Engineer: The target is the cysteine-rich protein YhjQ from Nitrosocosmicus, possibly one domain of it: MNTSLINQKNQTCIDTCNECAMMCEACCTECMSNTEMAGMMGRCMMMCRDCALMCTMTAMMMARGSEYSKQMCEMCATICDACAMECEKMGNKMEACKECAEMCKKCAQECRNMMR

The starting design is a 71-residue minibinder: MAEELRRLRETLSAEEFVDAAIERYSRSDSEHQQAMAKVLEVLKESGEPEAADLGKGFVNIFVEYLPEVLD

Backbone model:
């Protein structure tokens, strides 16, 4: 029984959050596998790990119909902005970080759309 | 509350720390702190083998990066 449990606006944000979480996990993995850059990537990697967790939990809470979905989205947008800033610092050195930063910006915008 | 949780983080196991965070956030008038309590409860109920460590990580995000949202 899944019809009408999630409206289209929520579904778009849920999909974007899940996409962002996967991009952040992939970015963290790419940073870890680049031994030449590993010492420089610490904050970016930690931020991506934290952002992935926040996005995953936000998507889950929206899917559950939580009364706190808007509060979660506000917090998620804040973390996504911070993650994008850290990834941009490394984006000219790694393609994965550039892509992750763009995904985090998109996710922050979708989360803010949910707050309206 | 963030300073108290930072101190507890250093002295409690992950499971004890998450339980302490749930207790404190659930008593708060802040809707953001209530949301945190609910997320932590969902993680505990999930039965995931790493639920306590994930919960601790989630509290760390809140304490370290979201003080302005909590205020």
């Amino acid at each position: 029984m899944n019809t009408s449990l999630i409206n289209q606006k929520n579904q778009t944000c849920i999909d974007t959050c899940n996409e962002c979480a996967m991009m952040c996990e992939a970015c963290c993995t790419e940073c870890m596998s680049n031994t030449e850059m590993a010492g420089m990537m610490g904050r970016c990697m930690m931020m991506c790990r934290d952002c992935a967790l926040m996005c995953t939990m936000t998507a889950m809470m929206m899917a559950r119909g939580s009364e706190y979905s808007k509060q979660m989205c506000e917090m998620c947008a804040t973390i996504c902005d911070a993650c994008a800033m850290e990834c941009e610092k490394m984006g000219n050195k790694m393609e994965a970080c550039k892509e992750c930063a763009e995904m985090c910006k998109k996710c922050a915008q979708e989360c803010r759309n949910m707050m309206r | 509350m963030a300073e108290e949780l930072r101190r507890l983080r250093e002295t409690l196991s992950a499971e004890e720390f998450v339980d302490a965070a749930i207790e404190r956030y659930s008593r708060s008038d802040s809707e953001h702190q209530q949301a945190m309590a609910k997320v932590l409860e969902v993680l505990k109920e999930s039965g995931e083998p790493e639920a306590a460590d994930l919960g601790k990580g989630f509290v760390n995000i809140f304490v370290e990066y979201l003080p302005e949202v909590l205020d």

Where does it sit?

Analyst: Mainly through helices 3 and 4, it covers a largely helical, methionine-rich target surface between M47 and I79. All structures and binding outcomes here are computed, not measured. Each step alters the template, meaning the best design so far.

Engineer: Binder I61, in helix 4, rests against target D50, L53 and I79. Does I61A make a better or a worse binder?

Analyst: A far worse one, by prediction. No reliable bound arrangement emerges, perhaps because alanine is too small to fill that space.

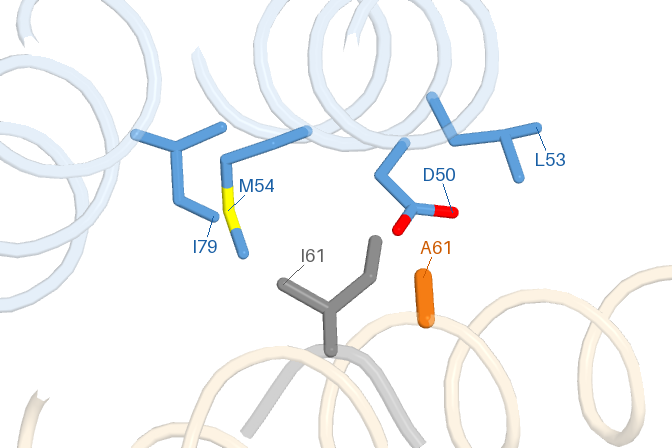
I61A near target D50, L53 and I79, with the old side chain gray, the new one orange and target residues blue. Throughout, dashed lines are the polar contacts of just the one model drawn; a bond that most other predictions lack is treated as absent in the text.

Engineer: Binder V42, in helix 3, touches target R64. Tell me plainly whether V42P helps or harms.

Analyst: It harms predicted binding severely. The binder has no convincing placement; proline lacks a backbone amide hydrogen and probably disrupts the helix.

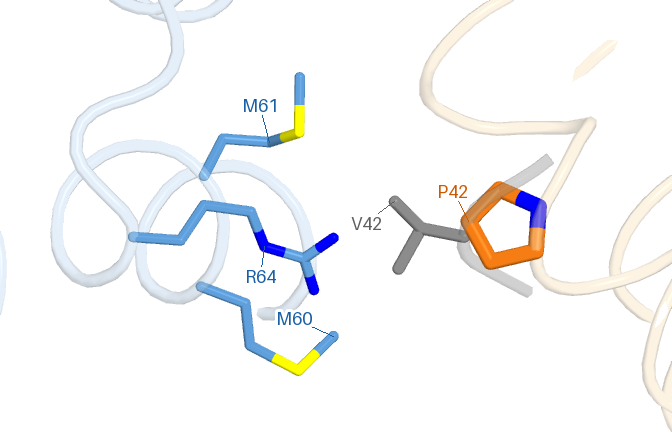
V42P beside target M60, M61 and R64.

Engineer: Binder H32, in helix 3, touches target Q71 and M75 and hydrogen-bonds to E74. In helix 4, G57 grazes target L53, and Y65 meets target M47 and I79. Is H32V/G57L/Y65I expected to increase affinity?

Analyst: No, a large decrease is expected. The complex becomes uncertain, and no single swap can be blamed.

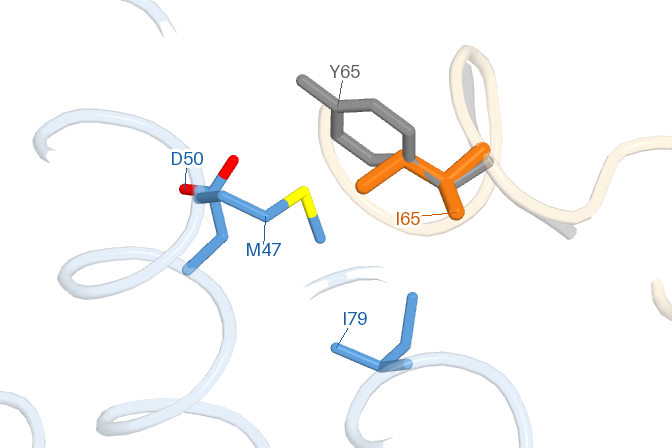
Y65I, overlaid on the template's pose, with target M47, D50 and I79.

Engineer: Binder loop residue L66 lies against target M75, T78 and I79. Changing it along with H32 and I61 gives H32F/I61F/L66R. If built, would that beat the template?

Analyst: Probably not; it is predicted to fall far short. No dependable pose appears. Arginine's charge may suit that mostly nonpolar patch poorly, but either phenylalanine could also contribute.

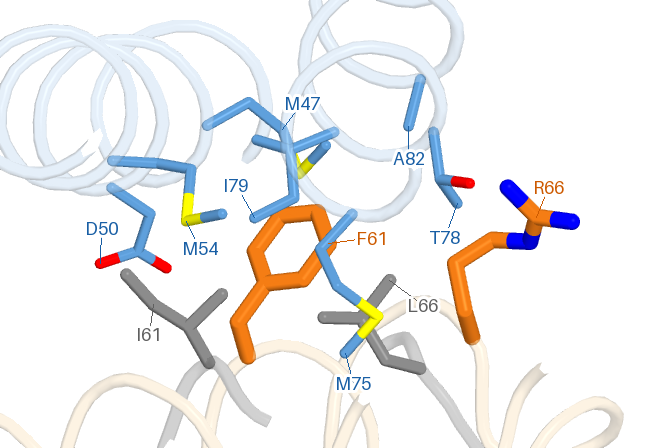
I61F and L66R among target D50, M75, T78 and I79.

Engineer: Binder F62, in helix 4, leans on target M75. Judge F62I: does binding drop?

Analyst: Yes, predicted binding drops. Isoleucine only brushes target M54 and M75, suggesting that the ring's reach matters among these methionines.

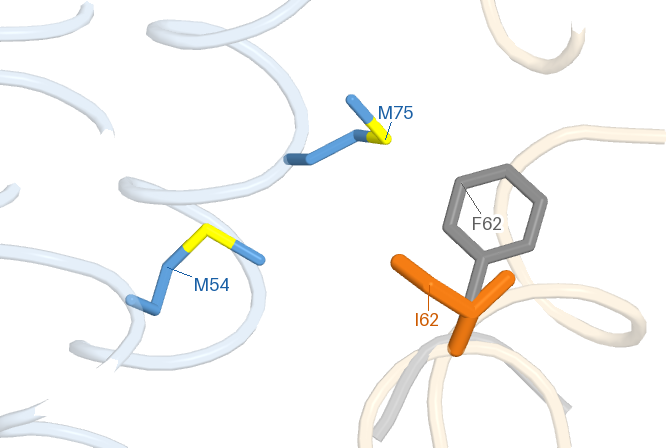
F62I with target M54 and M75.

Engineer: Binder Y65 contacts target M47 and I79. Rate Y65H for binding.

Analyst: Beneficial, the prediction says, and it becomes the template. Histidine keeps target I79 and hydrogen-bonds to target D50. A smaller ring able to donate to that carboxylate plausibly suits this partly polar spot.

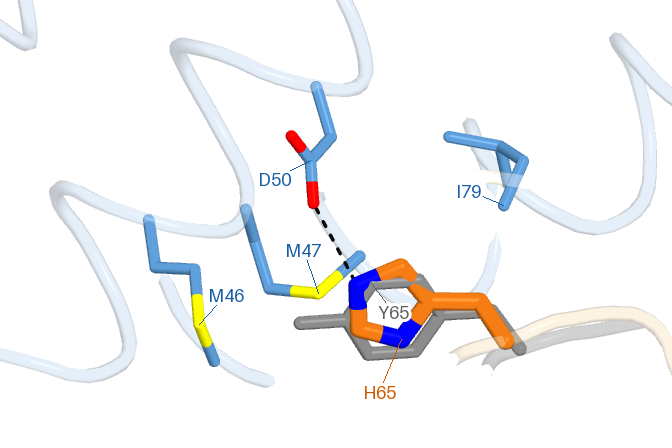
Y65H near target M47, D50 and I79.

Engineer: Binder H32 still engages target Q71, E74 and M75. Is the binder better or worse with H32L?

Analyst: Much worse, as modelled. It cannot be placed reliably. Leucine offers neither the flat ring nor the hydrogen bond to target E74, and both may matter.

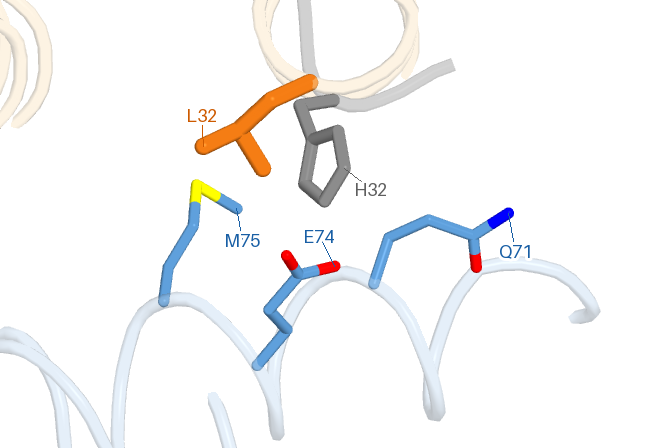
H32L with target Q71, E74 and M75.

Engineer: Binder Q34, in helix 3, touches target Y68. In the loop, L66 covers target M75, T78 and I79, and L70 meets target M75. Does Q34H/L66S/L70N help or harm?

Analyst: It harms computed binding greatly. No trustworthy complex results. Trading two leucines for polar residues may uncover target M75, though the swaps aren't separated.

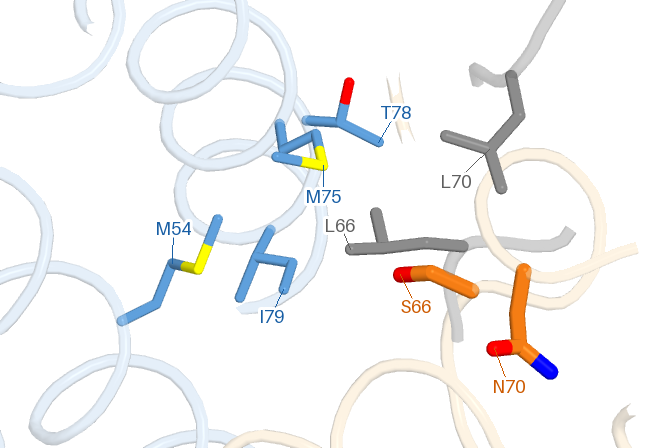
L66S and L70N near target M75, T78 and I79.

Engineer: Back to binder H32, the partner of target E74. Should H32Q raise affinity?

Analyst: No, a steep decrease is expected. Glutamine keeps the E74 bond and target M75, but binder E31, Q34 and K38 lose packing against target Q71, Y68 and M61, respectively. Apparently a hydrogen bond without histidine's shape is insufficient.

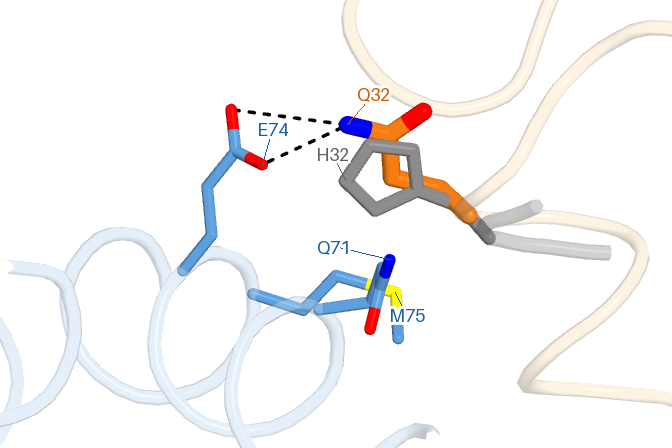
H32Q beside target Q71, E74 and M75.

Engineer: Binder F58, in helix 4, sits against target L53, M54 and M57. Would F58W outdo the template?

Analyst: Probably not; its predicted binding is far weaker. Tryptophan keeps those contacts and adds target M72, while binder A35 gains target Q71. However, binder E31 loses its hold on Q71, and binder Q34 leaves target Y68. The larger ring may displace helix 3.

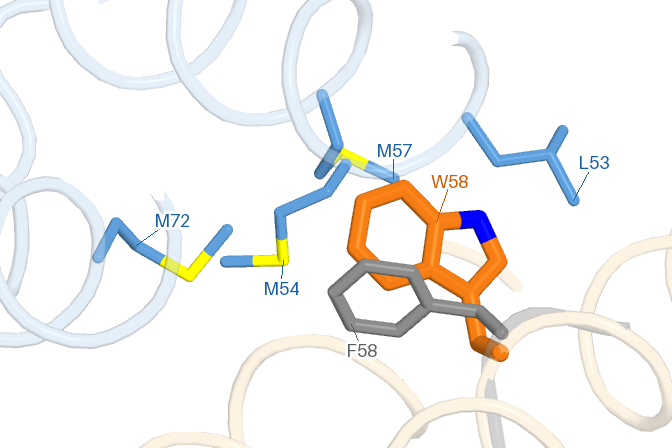
F58W among target L53, M54, M57 and M72.

Engineer: In the template, Q34 touches target Y68; I61 touches target D50, L53, M54 and I79; and L66 touches target M75, T78 and I79. Judge Q34Y/I61V/L66I: does binding drop?

Analyst: No, predicted binding climbs sharply, and all three swaps join the template. Tyrosine and isoleucine keep their predecessors' partners, while valine retains target D50 and I79. Binder F62 gains target M54, and H65 gains target M47; binder K38 loses target Y68, and F58 loses target L53 and M54. Aromatic pairing and a reshaped hydrophobic fit could both help, but no swap earns the credit alone.

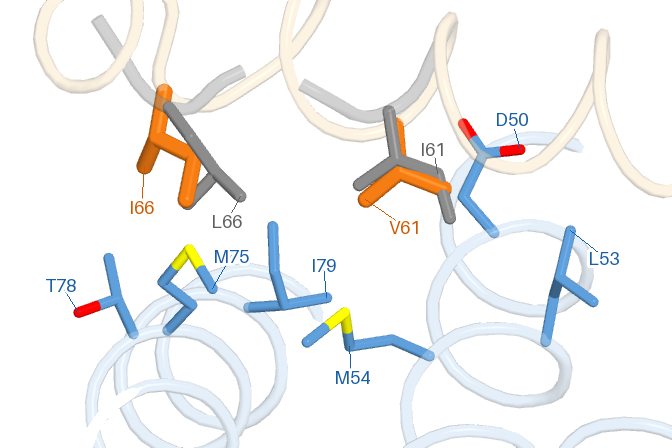
I61V and L66I with target D50, M75, T78 and I79.

Engineer: In this template, H32 still packs against target Q71 and M75 and bonds to E74. How does H32M rate?

Analyst: Very harmful, by prediction. The binder's position becomes uncertain. Flexible methionine probably cannot replace a rigid, polar ring.

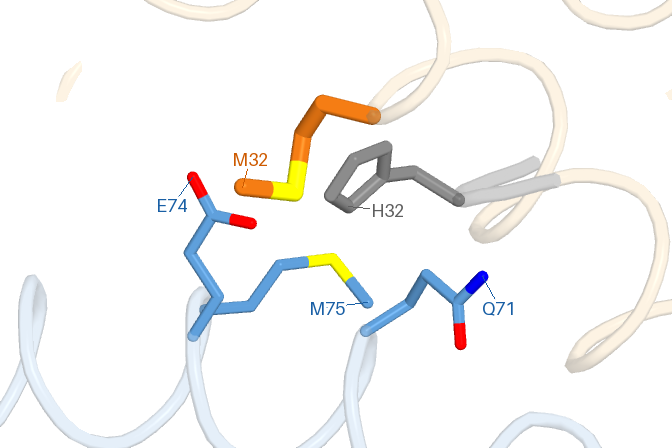
H32M near target Q71, E74 and M75.

Engineer: Binder H65 contacts target M47, D50 and I79, hydrogen-bonding to D50. Does H65K give a better or a worse binder?

Analyst: A far worse one is predicted. Lysine keeps M47 and I79 and forms a salt bridge with D50. Among other shifts, though, binder E31 loses its bond to target Q71 and sits near the like-charged target E74. The bridge may come at the expense of the wider fit.

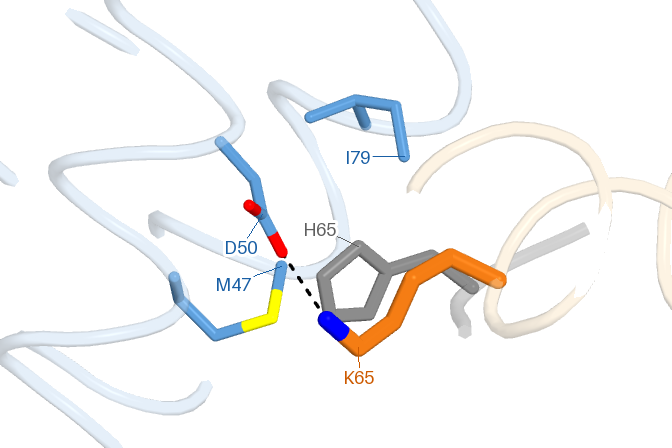
H65K with target M47, D50 and I79.

Engineer: Binder V39, in helix 3, meets target M57, M61 and M72; H32 bonds to target E74; and G57 skims target L53. Plainly, does H32F/V39A/G57K help or harm?

Analyst: It harms modelled binding badly. Phenylalanine touches target Q71, E74 and M75 without the hydrogen bond, alanine loses target M57, and lysine hardly reaches L53. Either loss might matter, but the effects are entangled.

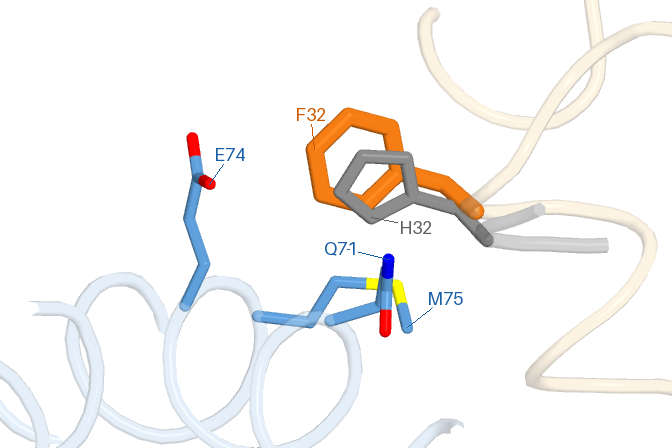
H32F beside target Q71, E74 and M75.

Engineer: Binder E31, in helix 3, both touches and hydrogen-bonds to target Q71. Is E31I expected to increase affinity?

Analyst: No, a large decrease is expected. Isoleucine touches Q71 but cannot make the bond, a likely cause. Target M75 also exchanges its contact with binder M36 for one with binder V69.

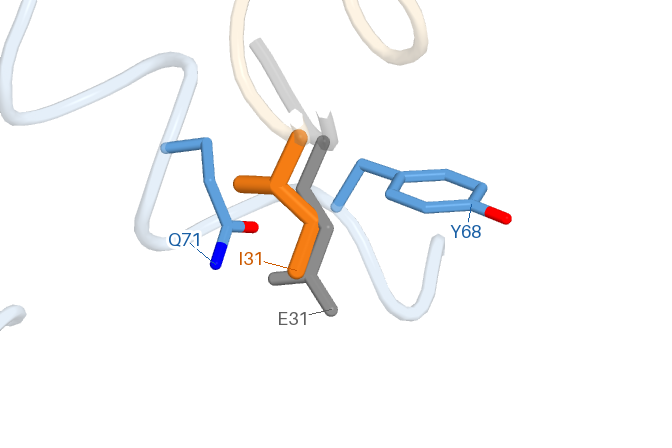
E31I with target Y68 and Q71.

Engineer: Binder Y34 rests on target Y68. Assuming Y34F were built, would it beat the template?

Analyst: Probably not; it is computed to fall far short. Phenylalanine still rests on Y68. The hydroxyl seems important, but the contacts don't show why.

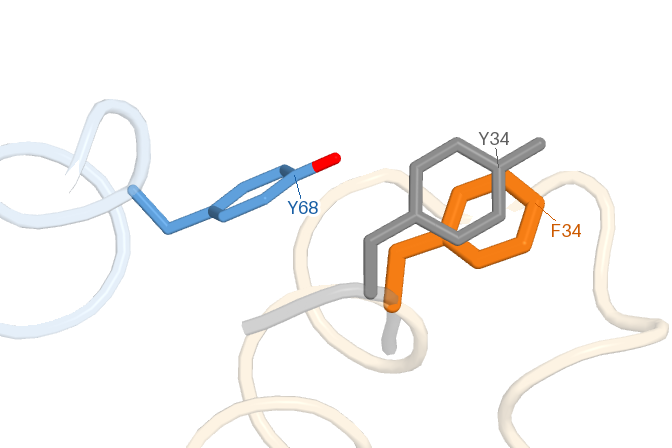
Y34F beside target Y68.

Engineer: Binder H65 bonds to target D50 while touching target M47 and I79. Does binding drop with H65N?

Analyst: Yes, predicted binding drops steeply. Asparagine keeps the bond and I79 but loses M47. Helix 3 contacts also rearrange, with binder E31 losing its bond to target Q71. Histidine may bond to D50 at a distance that suits the remaining interface.

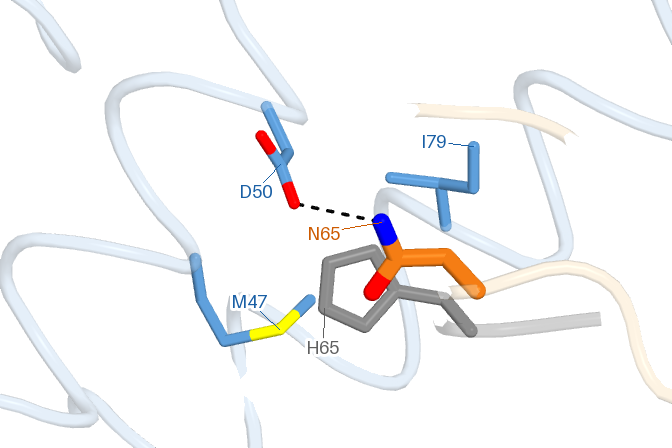
H65N near target M47, D50 and I79.

Engineer: Binder M36, in helix 3, packs against target M75, which binder loop residue V69 just grazes, and H65 bonds to target D50. Rate M36I/H65K/V69A.

Analyst: Strongly harmful, according to the prediction. No credible pose emerges. H65K fares badly alone and may be enough to explain this, leaving the other swaps unresolved.

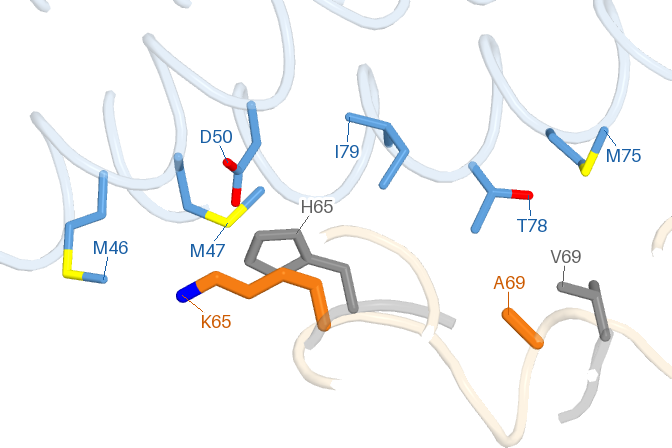
H65K and V69A among target M47, D50, M75 and I79.

Engineer: Which design is best overall?

Analyst: The one carrying Q34Y/I61V/Y65H/L66I, with a confidently modelled interface and far better predicted binding than the start: MAEELRRLRETLSAEEFVDAAIERYSRSDSEHQYAMAKVLEVLKESGEPEAADLGKGFVNVFVEHIPEVLD

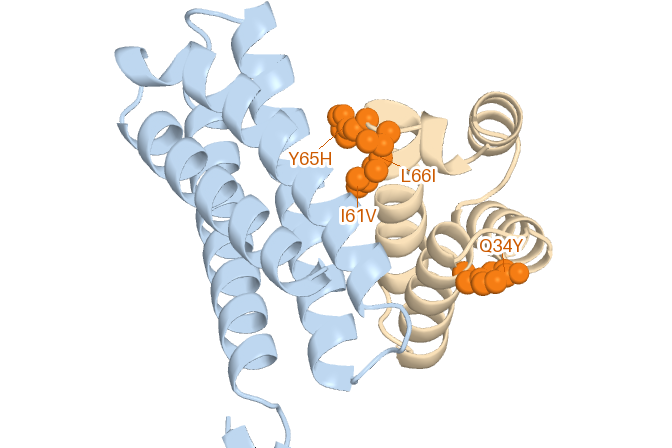
The final complex, with the target pale blue, the binder pale orange and the side chains of Q34Y/I61V/Y65H/L66I as orange spheres.

Engineer: What does this target want from a binder?

Analyst: The predictions favor well-fitted nonpolar side chains over its methionines and I79. On the binder, that means V39, phenylalanine rather than tryptophan at 58, and phenylalanine rather than isoleucine at 62. Branched V61 and I66 are supported only as a group with Y34, which faces target Y68 and outperforms phenylalanine there.

They also favor particular polar partners: binder E31 for target Q71, binder H32 for target E74, and binder H65 for target D50. At both histidines, keeping a polar link with another side chain is not enough.

They disfavor proline at binder position 42, alanine at 61 and, less certainly, polar residues at 66. Above all, they argue against gaining a local contact at the cost of helix 3's hold on the target.